# Designing an antibody against bacterial ribosome hibernation promoting factor

A leucine on a loop, flanked by a lysine and an asparagine, is the most distinctive residue of this site on bacterial ribosome hibernation promoting factor. Nearby lie a strand carrying a valine, two acidic loop residues and part of a helix. The binder is an antibody Fv with a heavy chain (HC) and a light chain (LC).

Target sequence: MNFNITARHFKLKDDLKNYVEEKVKKLDRYYDNILEVDVVLGWEKLNRYTELRIKVYNKQIVIKEVSDEIRKSFDLALDRAERQLKKYKEKLRNPAKSKTVEV

Starting design: VH: QVQLVQSGAEVKKPGESVKVSCKASGYTFTDSFMHWVRQAPGQGLEWMGWIDPEDGETQYNEKFKGRVTITADKSTSTAYMELSSLRSEDTAVYYCARHFGSTMYWGQGTTVTVSS VL: DIQMTQSPSSLSASVGDRVTITCKASQNIYFVLAWYQQKPGKAPKLLISSADTLKSGVPSRFSGSGSGTDFTLTISSLQPEDFATYFCQQRYGDRVTFGQGTKVEIK

Modelled complex:
């Protein structure tokens, strides 16, 4: 699995970098088929945002979350990404269930 | 302890300008945005703009169309809001507010009365 | 500009009531929403940031929920000191907008 982390408009300190790396490493352990994870952490005026781009076998999951605090934006984005990965894995094993349009 | 002390009440005539000061203490002045918010009698809160005291960058509510100027003086840790071409509907309490992370700390408010 | 619409504009309630106030954004603001309490003659007091994060010193009877465009402030058991006006505030992007406020009055 390829992993990239980018910080925009702020200095990424080691404690936050290590936190993100640890969480992505756990994600890879529980979800097969992850090819690449790109994490963008950013400051934009009043906002703190995280963009996650997760490549799986034949799909890309793209998440953006915005908060007042950078760690909260990342935790929110990761939670949403995990839910989408779970749905993706279930569709691969249960084609009849994937007929329903649900998020 | 964060403290924002605003200048005293003002009475103005239509067409005049007012400049309200906000002296900050108890934190590093340049680590936070400073907002200005007003409230007309019996009305809601209206955001006017913010300044980043570090570099002087500002953003304004378009409603004021160049009538508002927000400045900051790092040497005195003081932010200023100037509103020009005053109208009776500009009668309000004007607040400064420090924005740090997710938190907001408010000044005591400055009453500006515009009467003919 | 992002418009913030609060409901209701006012309400009457008794001590011990559960109070719910809603705030709707004209576009997606993710979680960048705050709730304030304001009493007459006082500056607003921040209760909740990031939609659901209770600020230090704020009683646990206050809670916030929602994301995107629909947000809720709940007071689980109204106390005498909670009679005030409540505002939501969006901070998404580089501009700020407040809701029009909700006045909570004693019945």
């Amino acid at each position: 699995m390829n992993f990239n982390i980018t910080a925009r408009h702020f200095k990424l300190k080691d404690d936050l970098k290590n936190y993100v790396e640890e969480k992505v490493k756990k994600l890879d352990r529980y979800y097969d088929n992850i090819l690449e994870v790109d994490v963008v952490l950013g400051w934009e005026k009043l906002n703190r945002y995280t963009e996650l781009r997760i490549k799986v076998y034949n799909k890309q999951i793209v998440i953006k979350e915005v908060s007042d605090e950078i760690r909260k934006s990342f935790d929110l984005a990761l939670d949403r990404a995990e839910r989408q990965l779970k749905k993706y894995k279930e569709k691969l094993r249960n084609p009849a269930k994937s007929k329903t349009v649900e998020v | 302890q964060v403290q924002l002390v605003q200048s005293g009440a003002e009475v103005k005539k239509p067409g005049e300008s007012v400049k309200v000061s906000c002296k900050a203490s108890g934190y590093t002045f340049t680590d936070s945005f400073m907002h200005w918010v007003r409230q007309a009698p019996g009305q809601g809160l209206e955001w006017m703009g913010w300044i980043d005291p570090e570099d002087g960058e500002t953003q304004y509510n378009e409603k004021f169309k160049g009538r508002v100027t927000i400045t900051a003086d790092k040497s005195t840790s003081t932010a200023y809001m100037e509103l020009s071409s005053l109208r009776s509907e500009d009668t309000a309490v004007y607040y400064c507010a420090r924005h740090f992370g997710s938190t907001m700390y408010w000044g005591q408010g400055t009453t500006v009365t515009v009467s003919s | 500009d992002i418009q913030m619409t609060q409901s209701p504009s006012s309400l009457s309630a008794s001590v011990g009531d559960r109070v719910t106030i809603t705030c709707k954004a004209s576009q997606n603001i993710y979680f960048v929403l705050a709730w304030y309490q304001q009493k007459p003659g006082k500056a607003p007091k921040l209760l909740i940031s990031s939609a659901d994060t209770l600020k230090s010193g704020v009683p646990s009877r206050f809670s916030g929920s929602g994301s995107g465009t629909d947000f809720t402030l709940t007071i689980s058991s109204l106390q005498p000191e909670d009679f005030a006006t409540y505002f939501c505030q969006q901070r998404y992007g580089d501009r700020v907008t407040f809701g029009q406020g909700t006045k909570v009055e004693i019945k």

All structures and binding outcomes here are computed predictions, not measurements. Binder residues carry the prefix HC or LC and are numbered sequentially along each chain, while residues without a prefix belong to the target. Each mutant is built on the current lead and compared with it.

Mutant 1. HC F33Y in CDR-H1 is paired with LC G93R in CDR-L3. The phenylalanine rests against K45 and L46, and the glycine backbone hydrogen-bonds to N47. Predicted binding improves, and both substitutions are carried forward. The tyrosine keeps the same packing, while the arginine keeps the N47 bond and adds a backbone-to-backbone bond with L46. HC E57 stops packing against K45. Replacing a flexible glycine may steady the loop, but neither substitution can be credited alone.

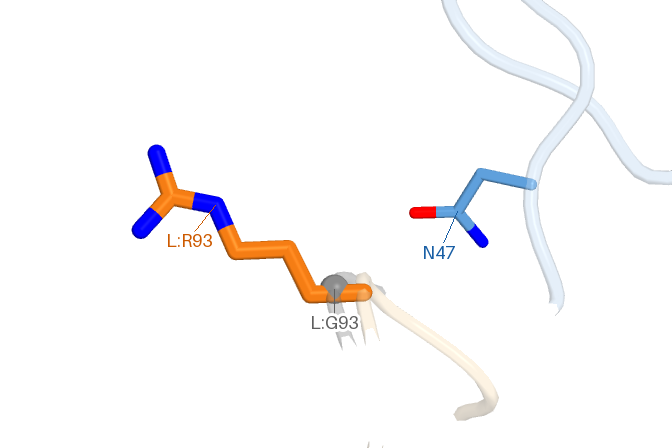
LC G93R beside target N47, with the old side chain in gray, the new one in orange and the target's residues in blue. These views use one predicted model apiece and draw its polar contacts as dashes; a bond that most other predictions lack is treated as absent in the text.

Mutant 2. HC H35V replaces a CDR-H1 histidine that touches L46. With this substitution, the modelled interaction is severely undermined, and the current lead stays. No reliable binding arrangement emerges, so there are no new contacts to read. Valine is hydrophobic but short, and it probably cannot fill the space the histidine ring occupies beside the leucine.

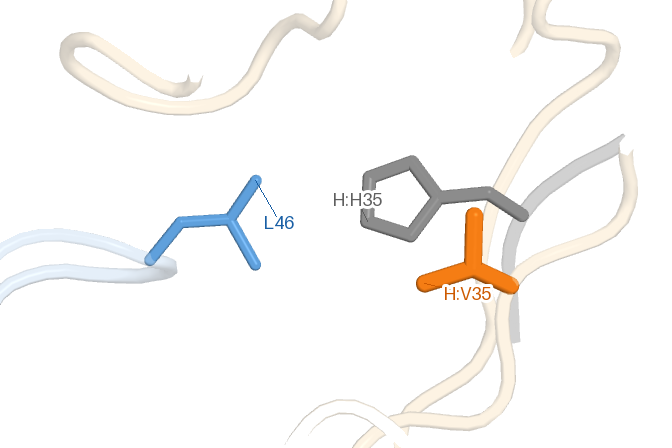
HC H35V beside target L46.

Mutant 3. LC R91D reverses the charge of a CDR-L3 arginine that forms a salt bridge with D68 and bonds to N47 through its backbone. The substitution sharply reduces predicted affinity and is dropped. The complex cannot be placed with confidence. A likely reason is that aspartate turns an attraction to D68 into a repulsion.

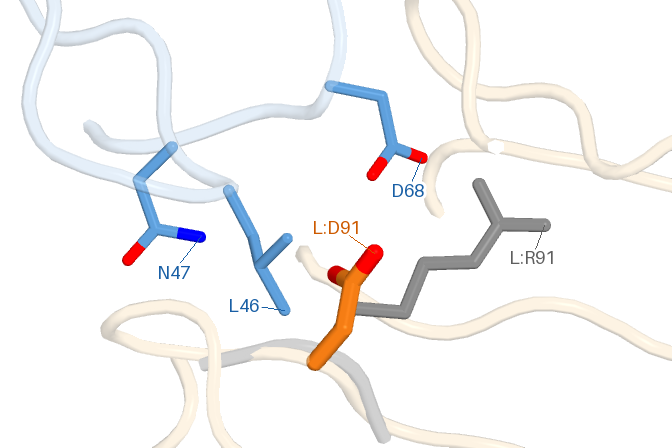
LC R91D overlaid on the current lead's pose, with target L46, N47 and D68.

Mutant 4. HC G101R adds a long, positive side chain in CDR-H3, where glycine only grazes D68. The computed verdict is improved binding, and the arginine joins the current lead. It now lies against E69. No salt bridge appears, but added contact and a positive charge near two acidic residues plausibly account for the gain.

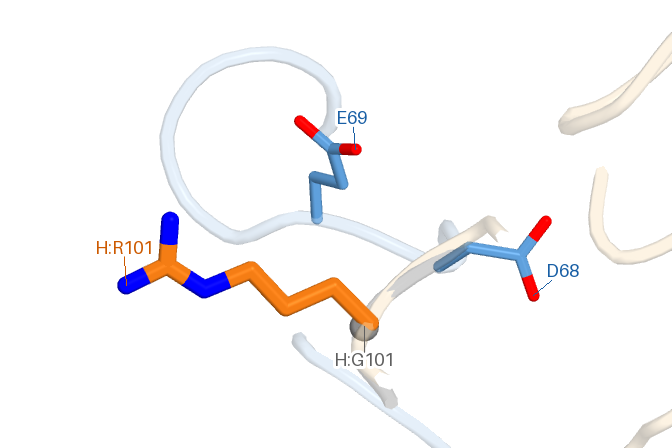
HC G101R with target D68 and E69.

Mutant 5. LC S50T adds a methyl group to a CDR-L2 serine that hydrogen-bonds to S67 and D68, also bonds to D68 through its backbone, and touches K72. After this substitution, the binder is expected to bind more loosely, so serine stays. Threonine contacts S67 and K72 but makes none of those hydrogen bonds. Its branch probably keeps the hydroxyl from lining up, a reminder that conservative substitutions still change geometry.

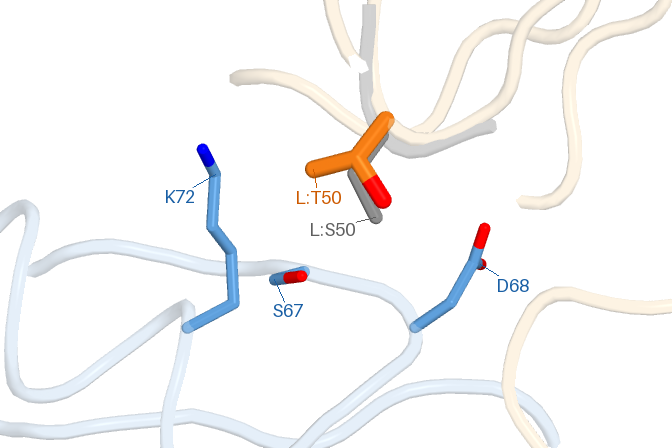
LC S50T with target S67, D68 and K72.

Mutant 6. LC Y30V in CDR-L1 comes with LC T53Y in CDR-L2. The original tyrosine lies against K64 and V66, whereas the threonine just brushes K72. Predicted binding deteriorates greatly, and neither substitution is kept. There is no dependable structure to inspect. Losing the ring over V66 or adding bulk near K72 could be responsible, and this pair cannot separate the two.

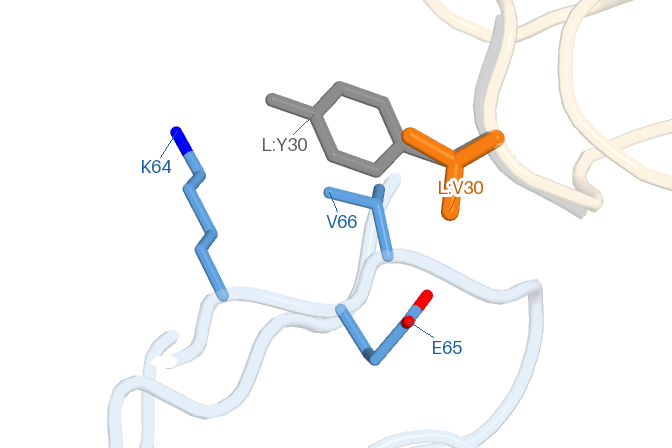
LC Y30V overlaid on the current lead's pose, with target K64, E65 and V66.

Mutant 7. LC S50D and LC T53W alter CDR-L2 together, replacing the serine bonded to S67 and D68 and the threonine at the edge of K72. The pair strongly undermines the modelled interaction and is discarded. The aspartate bonds to S67 and the D68 backbone but brings its negative charge close to that of D68. The tryptophan leans on E69 and K72. Among other shifts, LC F31 loses its backbone bond with V66. Charge repulsion may outweigh the new contacts, although the tryptophan could share the blame.

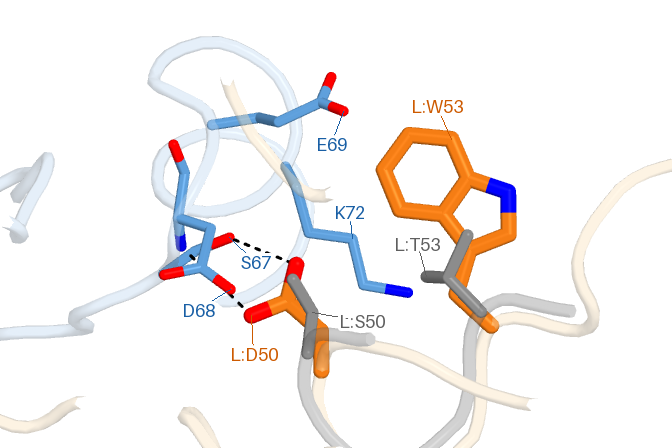
LC S50D and LC T53W with target S67, D68, E69 and K72.

Mutant 8. HC S102G removes a CDR-H3 side chain that touches D68 and E69 and hydrogen-bonds to the latter. The substitution is roughly neutral for predicted affinity, and the current lead keeps its serine. Glycine hardly reaches D68, while LC S50 trades its bond to S67 for one to the D68 backbone. The bond to E69 seems to be worth little, perhaps because water can satisfy the same groups.

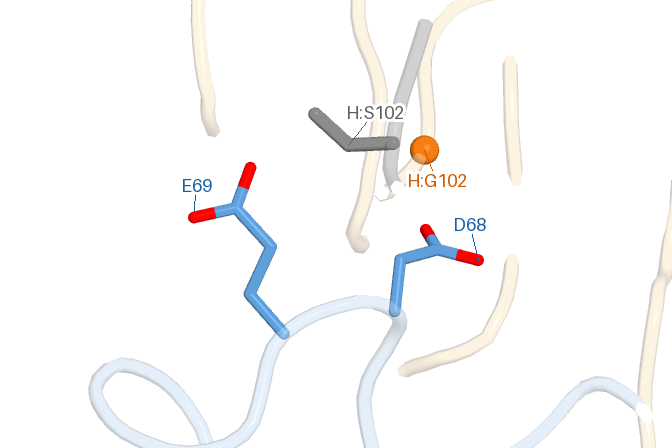
HC S102G with target D68 and E69.

Mutant 9. HC R101W puts tryptophan in place of the CDR-H3 arginine resting on E69. The computed verdict is reduced binding, so arginine is retained. Tryptophan still touches E69 and also reaches W43. Since wider contact does not help, the position probably rewards positive charge or flexibility more than size.

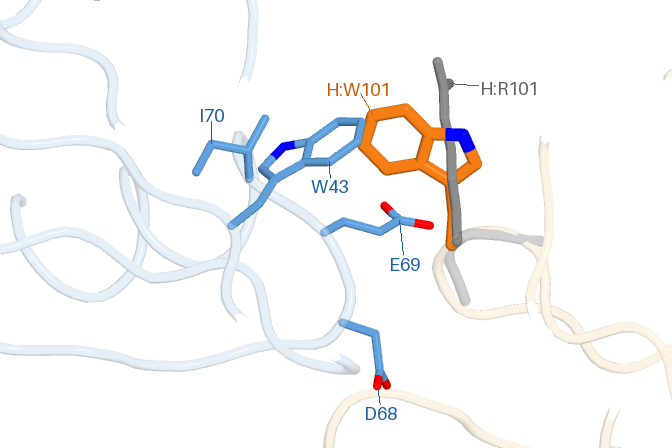
HC R101W with target W43, D68, E69 and I70.

Mutant 10. HC H99M in CDR-H3 is combined with LC V96Q in CDR-L3. The histidine presses against L46, which the valine only skims. After these substitutions, the binder is predicted to bind far more loosely, and both are set aside. No trustworthy pose results. Either losing a rigid ring or adding a polar amide could spoil the pocket around L46.

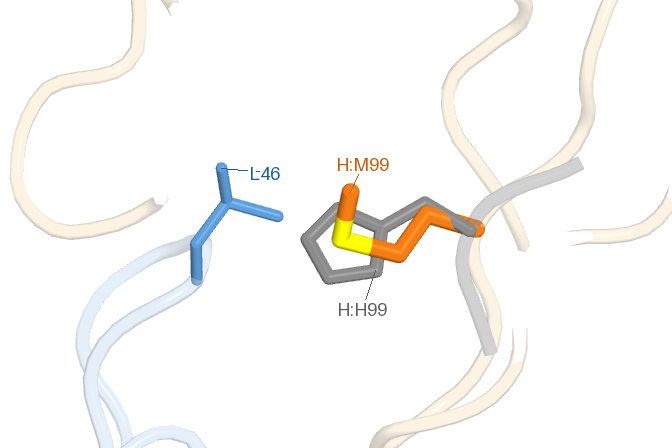
HC H99M beside target L46.

Mutant 11. LC S49Y enlarges a framework serine that has only marginal contact with D68. Predicted binding remains comparable, and the substitution is not adopted. The tyrosine both touches E69 and hydrogen-bonds to it. This mirrors mutant 8: gaining a bond to E69 appears to matter as little as losing one.

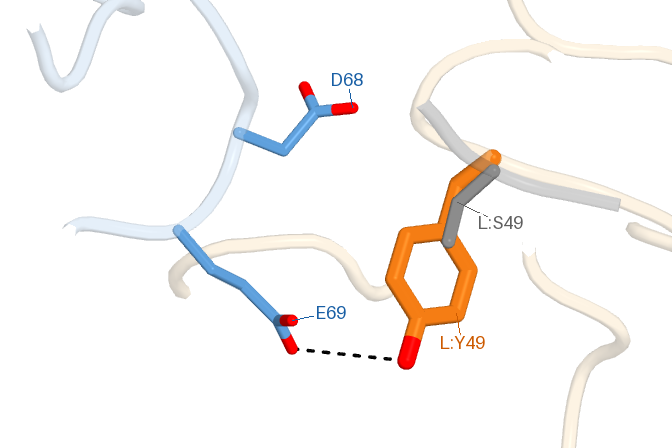
LC S49Y with target D68 and E69.

Mutant 12. LC F31K replaces a CDR-L1 phenylalanine that lies against E65 and L76 and shares a backbone-to-backbone hydrogen bond with V66. The substitution undermines the predicted interaction, so phenylalanine stays. Lysine keeps only the L76 contact, and LC S50 loses its bonds to D68, although the HC gains contacts with K45. The ring may help seat the LC along the target strand in a way that a flexible lysine cannot, even near acidic E65.

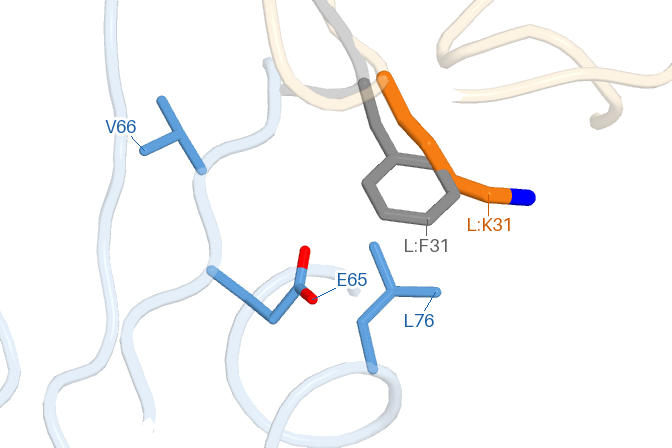
LC F31K with target E65, V66 and L76.

Mutant 13. LC Y92N exchanges a CDR-L3 tyrosine that sits against V66 for a small amide. The substitution greatly reduces computed affinity and is rejected. The binder's placement becomes uncertain. Presumably asparagine is too short and polar to cover the valine as an aromatic ring does.

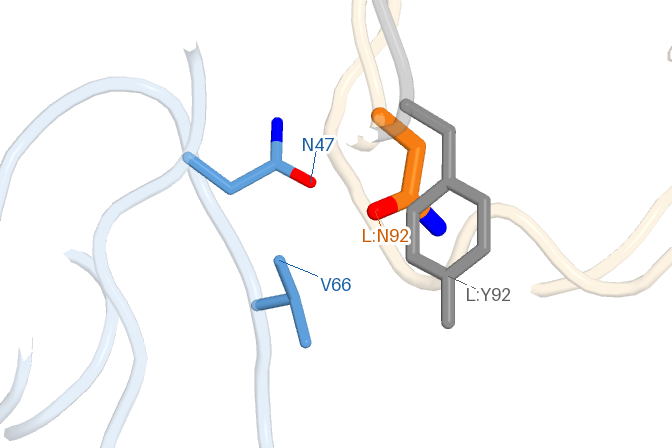
LC Y92N overlaid on the current lead's pose, with target N47 and V66.

Mutant 14. HC D52L replaces a CDR-H2 aspartate that has no consistent contact with the target. The predicted verdict is improved binding, and leucine enters the current lead. It makes no lasting contact either, but HC Y33 gains a hydrogen bond to the K45 backbone. That bond also appears in mutants 7 and 12, which fare worse, so the contacts do not settle the cause. An indirect effect on loop shape or charge is possible.

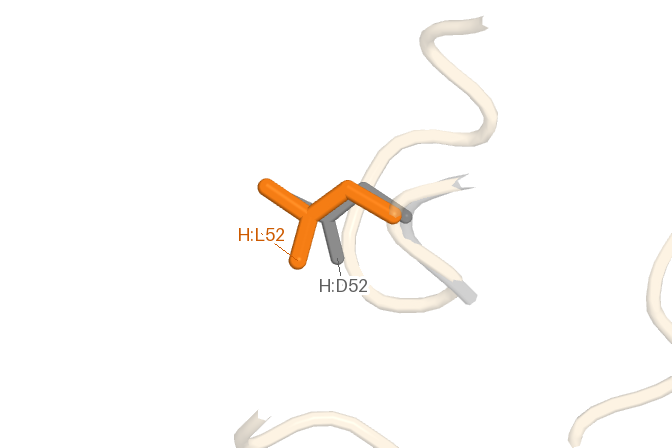
HC D52L, with no target residue near enough to be drawn.

Mutant 15. LC Y30N changes the CDR-L1 tyrosine that rests on V66. After this substitution, the binder is expected to bind much more loosely, and the tyrosine is kept. Asparagine touches E65 and V66 and bonds to the V66 backbone, while LC F31 loses its own backbone bond there. The ring probably supports that pairing as well as covering the valine, a reading that also fits mutant 6.

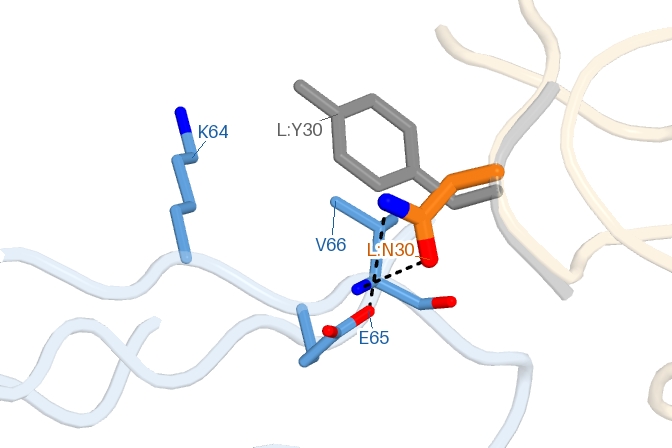
LC Y30N with target K64, E65 and V66.

The best design overall is mutant 14, which carries HC F33Y, HC D52L, HC G101R and LC G93R. Its predicted binding is far better than that of the starting design, and its interface is modelled with confidence.

Final design: VH: QVQLVQSGAEVKKPGESVKVSCKASGYTFTDSYMHWVRQAPGQGLEWMGWILPEDGETQYNEKFKGRVTITADKSTSTAYMELSSLRSEDTAVYYCARHFRSTMYWGQGTTVTVSS VL: DIQMTQSPSSLSASVGDRVTITCKASQNIYFVLAWYQQKPGKAPKLLISSADTLKSGVPSRFSGSGSGTDFTLTISSLQPEDFATYFCQQRYRDRVTFGQGTKVEIK

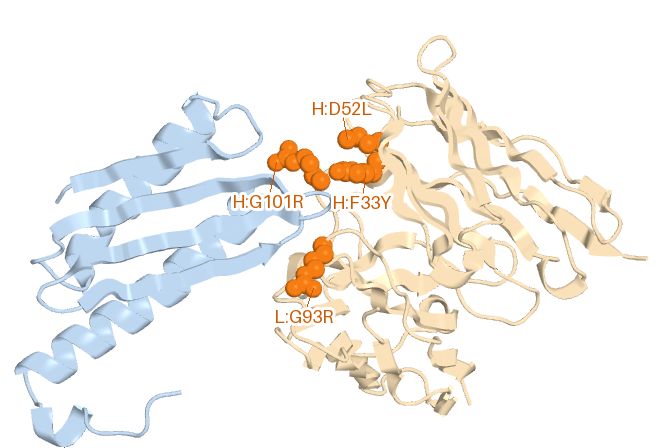
The whole final complex, with the target in pale blue, the binder in pale orange and the side chains that differ from the start as orange spheres.

The predictions favor a binder that surrounds L46 with rings, supplied here by HC Y33, HC H35, HC W50 and HC H99, while HC E57 pairs with neighboring K45. They also favor aromatic side chains along the target strand: LC Y30 and LC Y92 on V66, and LC F31 against E65 and L76 with its backbone bonded to V66.

At the acidic D68 and E69 loop, the preferred residues are arginines at LC 91 and HC 101 and a small, hydrogen-bonding serine at LC 50, with LC D52 pairing with nearby K72. Leucine is favored over aspartate at HC 52 for unclear reasons, and HC Y33 and LC R93 are supported only as a pair.

The changes to avoid, by these predictions, are placing negative charge beside D68, enlarging LC S50, and trading the rings around L46 and V66 for smaller or more flexible side chains. Extra hydrogen bonds to E69 offer little expected gain.